# A nanobody against a Jeotgalibacillus protein-tyrosine-phosphatase

The starting design is a 113-residue nanobody that sits with its CDR2 against the strands and a helix of a Jeotgalibacillus protein-tyrosine-phosphatase. Its framework, CDR1 and CDR3 meet a neighbouring loop.

Target sequence: MTKNYQPLLDQHIWIGGANDAVEANTNEQIDIIFDLRSENQETNTPANRVHLPITDDAAHQDESVKQAVEKVKEAVDEKKKVYFHCSGGKNRTGTLAAALLLEYKKASTVDDAVEKAKAIRPAISPKPEMIDVLRRLYPTNA

Starting design: DVQLQASGGGSVQAGGSLRLSCVASQNISRFPIMGWYRQVPGSQRERVALIISSLAFYAGSVEGRFTISRDNAKNSIYLQMNNLKPEDSAVYYCRATDSDSYWGQGTQVTVSS

A model of the two together, with the target as the first chain:
């Protein structure tokens, strides 16, 4: 069976789409599933699924990405395996993946981080406004 | 068999506080995932707080007002509920999860204007 989710940080972080979360959870023994979609209902969710929305709202966009990075780092610091996703694992998943590569010093610039994230998961495609978020949070391209 | 007993509910004015307790019949260290859920009549049960080991997570509607905590020595988890609002009125349930999920009996919280 071909897996449609990828490891971002071996033994700690896996990424993909919403449709791949169950497979990732089972195969990798995920401790926490972070759902990055804005729409969330806390009813009828798996016990380990946590809503961690990354928003398109310009007033809150930067903070939503920053908060998501901080929550993933907290989980990894506690030795937890995490999976994060949006719907298709392209825009918001790609944005957070690139941010984490920068945060963990696996990339030196935003462009480098996005390129490396795409090499891991070809579907990754952060929208231009998310690239702007990354440049504001990680001004290493200056 | 795992038994969970939730308590600490009651009636309070808006702006008030309550502390819910959930005591397990077994050592809670066996449960990597524990949480608090609430339900109003006619709705599905919704999660308000989750603790995975030492990491706490909250529904947006309660973040900043509610705090989940864990005391392994007392085989208990707690929910400190501050600045309560009428929309927080519900039956509150605790849940513990390992390979299976176990639910406590509900405790009623009623917040009046």
């Amino acid at each position: 069976m071909t897996k449609n989710y990828q490891p971002l940080l071996d033994q700690h972080i896996w990424i993909g789409g919403a449709n791949d979360a169950v497979e990732a959870n089972t195969n990798e023994q995920i401790d926490i599933i972070f759902d990055l979609r804005s729409e969330n209902q806390e009813t009828n969710t798996p016990a380990n699924r946590v809503h961690l929305p990354i928003t398109d709202d310009a007033a809150h966009q930067d903070e939503s990405v920053k908060q998501a990075v901080e929550k993933v780092k907290e989980a990894v610091d506690e030795k937890k395996k995490v999976y994060f996703h949006c719907s298709g694992g392209k825009n918001r998943t790609g944005t957070l993946a690139a941010a984490l590569l920068l945060e963990y010093k696996k990339a030196s610039t935003v462009d480098d981080a996005v390129e490396k994230a795409k090499a891991i998961r070809p579907a990754i495609s952060p929208k231009p406004e998310m690239i702007d978020v990354l440049r504001r949070l990680y001004p290493t391209n200056a | 068999d795992v038994q969970l007993q939730a308590s600490g509910g009651g009636s309070v004015q808006a702006g008030g506080s309550l502390r819910l307790s959930c005591v397990a019949s077994q050592n809670i260290s066996r449960f990597p995932i524990m949480g608090w859920y609430r339900q109003v009549p006619g709705s599905q049960r919704e999660r308000v707080a989750l603790i995975i080991s030492s990491l706490a997570f909250y529904a947006g509607s309660v973040e900043g007002r509610f705090t989940i905590s864990r005391d392994n020595a007392k085989n208990s988890i707690y929910l400190q509920m501050n600045n309560l609002k009428p929309e927080d009125s519900a039956v509150y349930y605790c849940r513990a999860t390992d390979s299976d999920s176990y639910w406590g009996q509900g405790t009623q919280v009623t917040v009046s204007s």

All structures and binding changes here are computed, and none has been confirmed by measurement. Numbering runs sequentially along each chain and follows no antibody scheme.

In the binder's framework, Gln44 hydrogen bonds to target Thr43 and Asn44. Binder Arg47 forms a salt bridge with target Glu42 and hydrogen bonds to the backbone of target Ala47 and Arg49. Each step makes one or more swaps in the template, meaning the best design so far.

## The loop and strand contacts

Step 1. Binder Thr97, in CDR3, rests against Ala47 in a target loop. Is T97N likely to be harmful to binding?

Result: No, it is predicted to be beneficial, and T97N enters the template. Asn97 rests against the same alanine, so the contacts do not explain the gain.

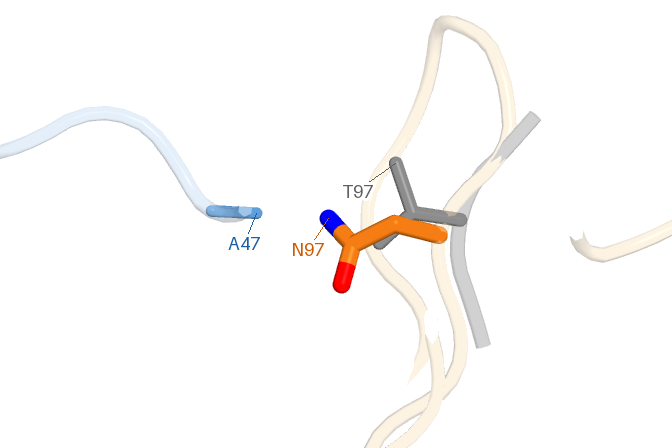
T97N beside target Ala47, with the old side chain in gray, the new one in orange and the target's residues in blue. Throughout, dashed lines are the polar contacts of just the one model drawn; the text goes by what most predictions agree on, which may be fewer bonds.

Step 2. Binder Ile52, in CDR2, lies against Ile32 on a target strand. What does I52V do to affinity for the target?

Result: It lowers predicted affinity, and the template keeps Ile52. Valine still reaches target Ile32, but with one carbon fewer it may fill the space less well.

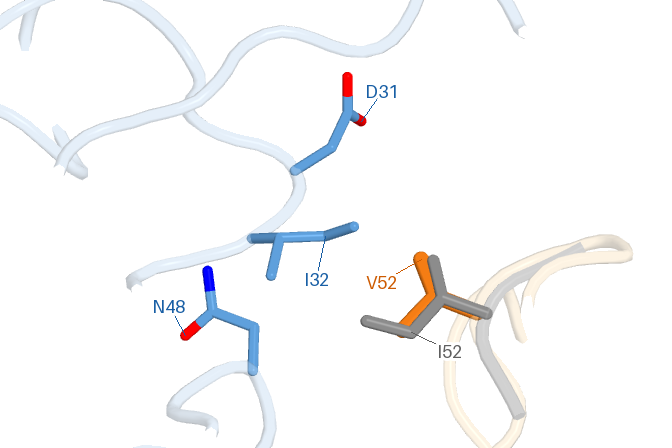
I52V with target Asp31, Ile32 and Asn48.

Step 3. In the binder's CDR2, Ser53 hydrogen bonds to target Lys80 and Ser54 to target Glu78, while Phe57 covers the target's strand residues Ile32, Phe34 and Val50. Do S53G, S54K and F57Y together sacrifice binding strength?

Result: No, predicted strength improves, and all three join the template. Both serine hydrogen bonds go: Gly53 only grazes target Lys80, and Lys54 lies along target Glu78. Tyr57 covers the same hydrophobic patch as before. Lysine's positive charge may suit its acidic neighbour, but no single swap can take the credit.

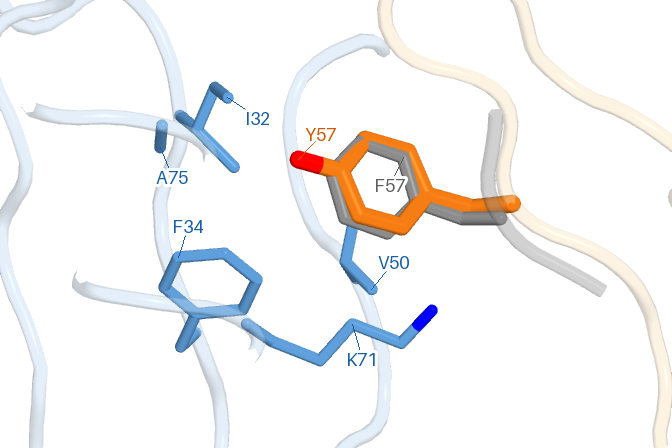
F57Y with target Ile32, Phe34, Val50, Lys71 and Ala75.

Step 4. Binder Ile33, in CDR1, leans on the target's loop residues Ala47 and Asn48. Does the I33N variant bind the target more tightly than the template?

Result: Yes, it is predicted to bind more tightly, and it becomes the template. Asn33 hardly reaches those two residues, while binder Ile52 gains contact with target Lys80. Lighter contact with the loop may let CDR2 settle more closely.

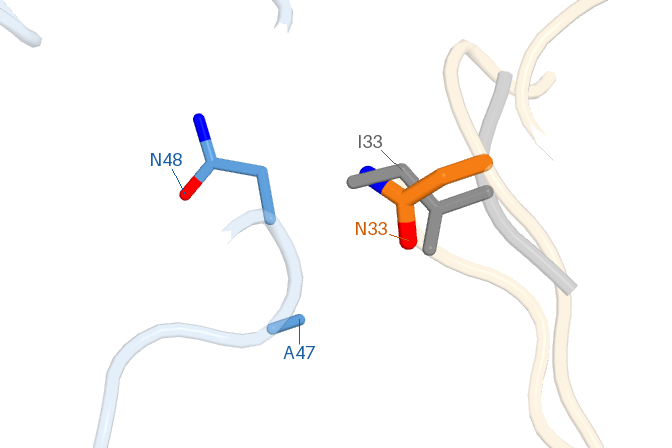
I33N with target Ala47 and Asn48.

## CDR2 and the target helix

Step 5. Binder Leu55, in CDR2, nestles against Glu74, Ala75 and Glu78 on the target helix. Is L55R likely to harm binding?

Result: Yes, it is predicted to be very harmful, so Leu55 stays. The variant cannot be placed reliably on the target. Although the glutamates might seem to invite a positive charge, leucine probably supplies a nonpolar fit against the alanine and the glutamates' carbon stems.

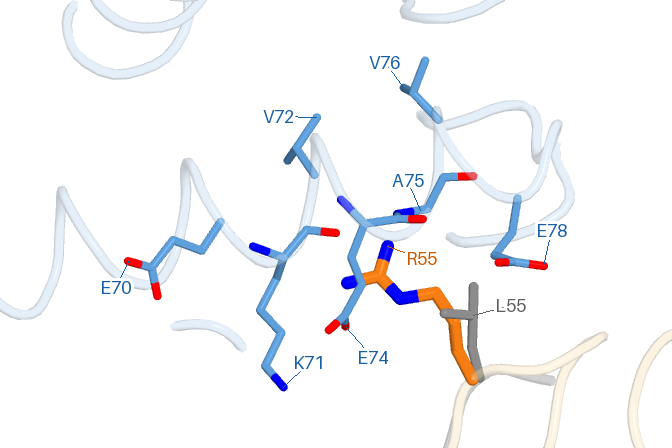
L55R laid onto the template's pose, with target residues including Glu74, Ala75 and Glu78.

Step 6. Binder Asn33 skims target Ala47 and Asn48, binder Lys54 lies along target Glu78, and binder Tyr57 covers the strand patch. What do N33E, K54Y and Y57N together do to affinity?

Result: They lower predicted affinity sharply, and the template is unchanged. No dependable arrangement of the complex emerges. Trading the ring at position 57 for a small polar group is a plausible cause, though the other swaps may contribute.

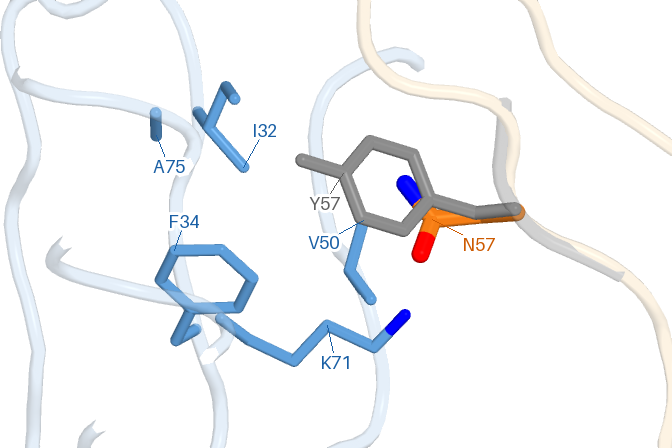
Y57N laid onto the template's pose, with target Ile32, Phe34, Val50, Lys71 and Ala75.

Step 7. Binder Gly53 grazes target Lys80, binder Leu55 sits on the helix, and Arg95 in CDR3 just brushes target Ala47. Do G53L, L55V and R95L sacrifice binding strength?

Result: Yes, much of the predicted strength is lost, and none is kept. The variant's placement is too uncertain to show contacts. Valine may be too short for the helix, or the new Leu53 may crowd CDR2, but these effects cannot be separated from the loss of Arg95.

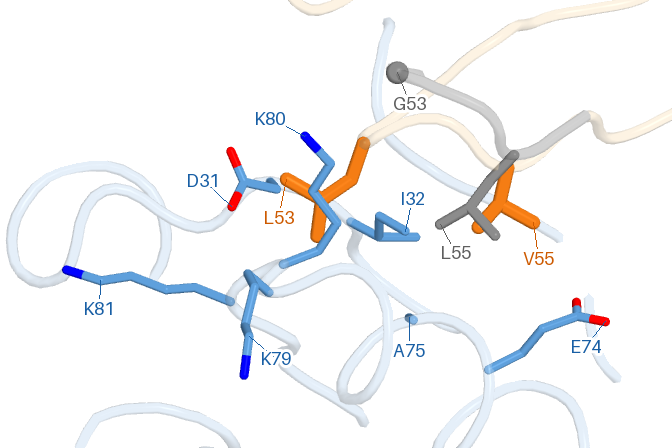
L55V and G53L laid onto the template's pose, with target residues including Ile32, Glu74, Ala75 and Lys80.

Step 8. The binder's Gly53, Leu55 and Tyr57 face target Lys80, the helix and the strand patch, respectively. Does a variant with G53M, L55R and Y57R bind more tightly than the template?

Result: No, modelled binding is far weaker, and the template stands. The binder finds no convincing position. L55R is already damaging alone, and a charge over the hydrophobic patch probably does not help.

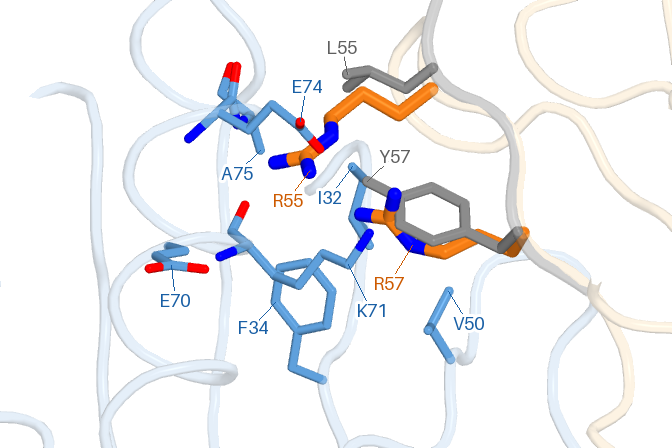
Y57R and L55R laid onto the template's pose, with target residues including Ile32, Phe34, Val50, Glu74 and Ala75.

## CDR2 across the strands, helix and target Lys80

Step 9. Binder Tyr57 spans target Ile32, Phe34 and Val50. Is Y57D likely to be harmful to binding?

Result: Yes, the predicted harm is large, and the swap is dropped. Of the patch, Asp57 reaches only Val50. Binder Lys54 gains a backbone hydrogen bond to target Glu78, while binder Ile52 loses target Lys80. A short, charged side chain is probably a poor cover for this nonpolar surface, since burying a carboxylate means stripping away its water.

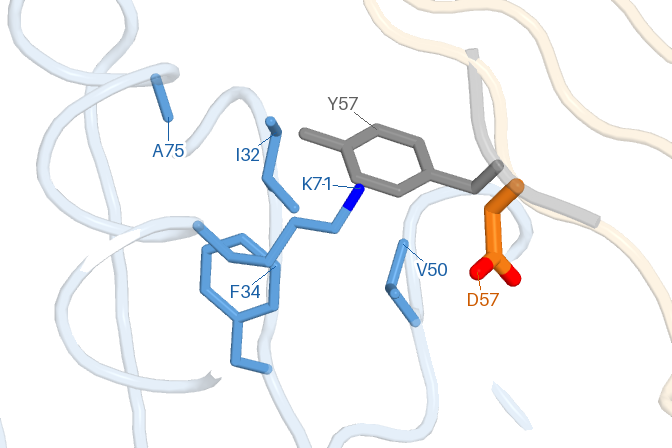
Y57D with target Ile32, Phe34, Val50, Lys71 and Ala75.

Step 10. Binder Tyr57 meets that patch with a rigid ring, whereas methionine offers a flexible hydrophobic chain. What does Y57M do to affinity?

Result: It lowers computed affinity greatly, so Tyr57 remains. Met57 keeps target Phe34 and Val50 and reaches target Lys71, but loses Ile32. Hydrophobicity alone seems insufficient without the breadth of a ring.

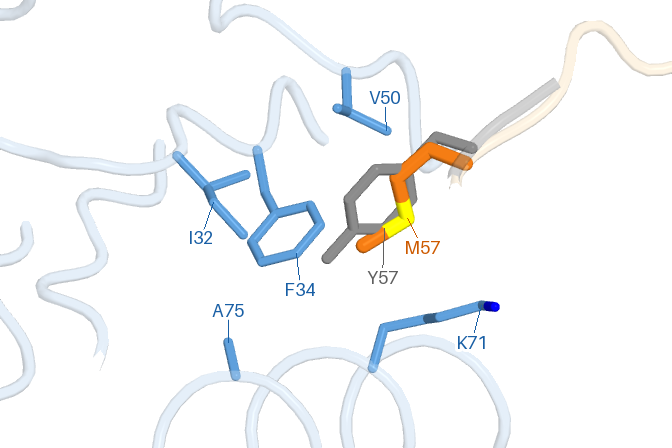
Y57M with target Ile32, Phe34, Val50, Lys71 and Ala75.

Step 11. Binder Gly53 has no side chain and makes only glancing contact with Lys80 in a target loop. Does G53T sacrifice binding strength?

Result: Yes, predicted strength falls, and the template keeps glycine. Thr53 does press against target Lys80, so added contact is no guarantee of a gain. The branched side chain may hinder a backbone shape that glycine adopts easily.

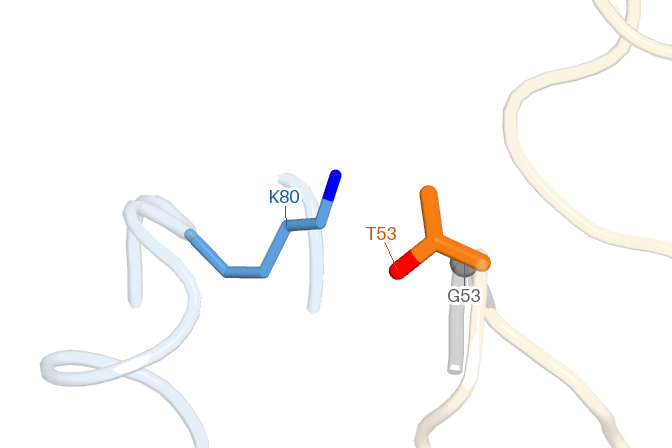
G53T with target Lys80.

Step 12. Binder Tyr57 lies over target Ile32, Phe34 and Val50, and threonine, like tyrosine, carries a hydroxyl. Does the Y57T variant bind more tightly than the template?

Result: No, binding is predicted to be much weaker, and the swap is set aside. There is no trustworthy model of its contacts, but threonine is probably too small to span the patch.

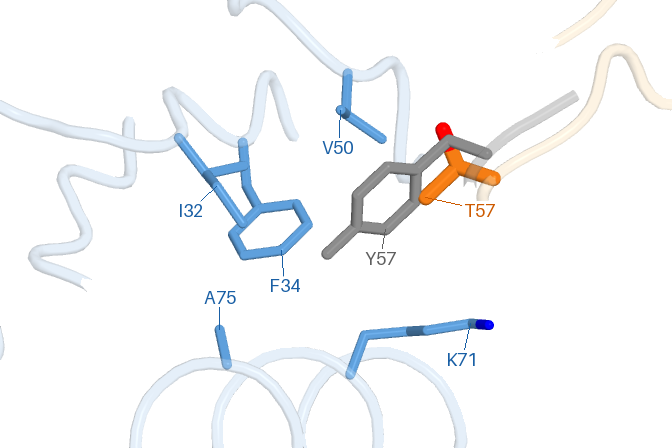
Y57T with target Ile32, Phe34, Val50, Lys71 and Ala75.

Step 13. Valine puts a compact, nonpolar side chain where binder Tyr57 covers the same strand residues. Is Y57V likely to harm binding?

Result: Yes, it is expected to be very harmful, and the template does not change. Val57 touches target Val50 but misses Ile32 and Phe34, which again suggests that the patch needs a broad side chain.

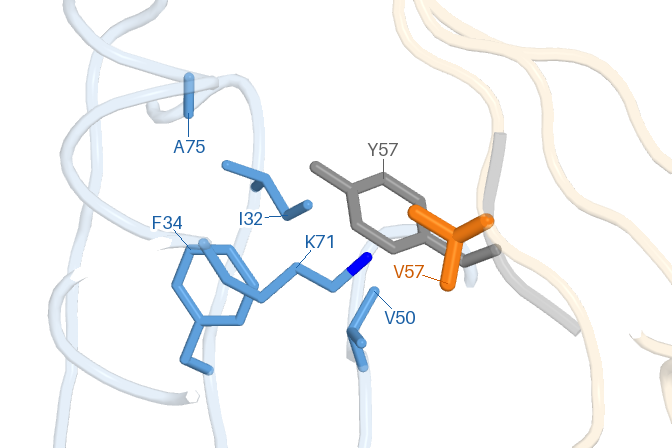
Y57V with target Ile32, Phe34, Val50, Lys71 and Ala75.

Step 14. Binder Gly53 lies near target Lys80, binder Lys54 against target Glu78, and binder Leu55 against target Glu74, Ala75 and Glu78. What do G53Y, K54Y and L55F do to affinity?

Result: They lower predicted affinity steeply, and none is carried forward. How this variant sits is unclear. Three consecutive rings may overcrowd this part of CDR2, though no one swap can be blamed.

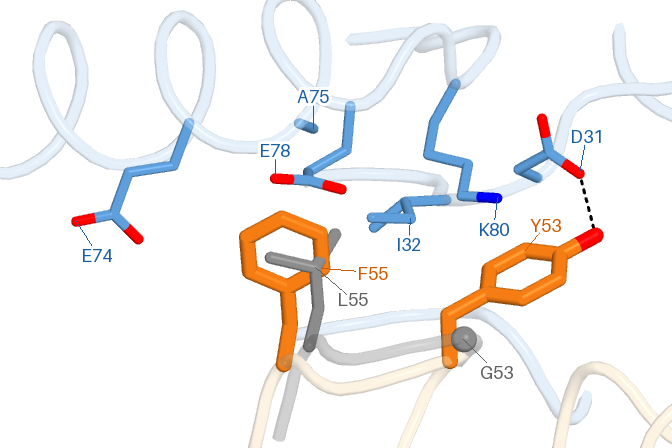
L55F and G53Y with target Asp31, Ile32, Glu74, Ala75, Glu78 and Lys80.

Step 15. Binder Leu55 rests on target Glu74, Ala75 and Glu78, and asparagine is a polar residue of similar shape. Does L55N sacrifice binding strength?

Result: Yes, computed strength drops heavily, and Leu55 is retained. The variant has no well-defined position on the target. Together with L55R, this suggests that leucine's nonpolar character matters here.

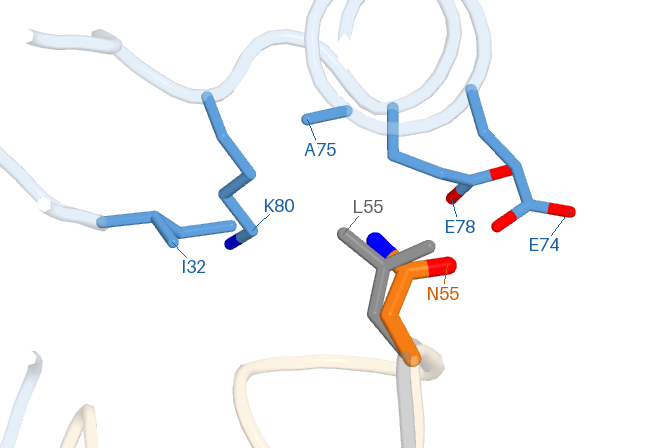
L55N laid onto the template's pose, with target Ile32, Glu74, Ala75, Glu78 and Lys80.

## The whole interface

The best design carries I33N, S53G, S54K, F57Y and T97N. It is predicted to bind far better than the starting design, and its interface is modelled with confidence.

Final design: DVQLQASGGGSVQAGGSLRLSCVASQNISRFPNMGWYRQVPGSQRERVALIIGKLAYYAGSVEGRFTISRDNAKNSIYLQMNNLKPEDSAVYYCRANDSDSYWGQGTQVTVSS

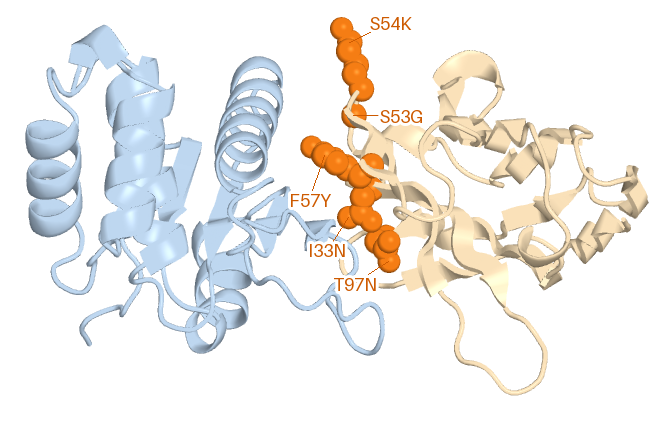
The final complex, with the target in pale blue, the binder in pale orange and the side chains that differ from the start as orange spheres.

What does this target want from a binder? The predictions favor a hydrophobic core in CDR2: an aromatic ring at position 57 across target Ile32, Phe34 and Val50, leucine at 55 against target Glu74, Ala75 and Glu78, and isoleucine at 52 touching target Ile32 and Lys80.

Around that core, they favor glycine over threonine at binder position 53, and asparagine at 33 and 97. Binder Lys54 lies against target Glu78, though its own contribution is untested. In the framework, Gln44 rests on target Thr43, and Arg47 hydrogen bonds to the backbone of target Ala47 and Arg49.

The predictions argue against a non-aromatic residue at 57, a polar or charged one at 55, a shorter one at 52, and added bulk at 53.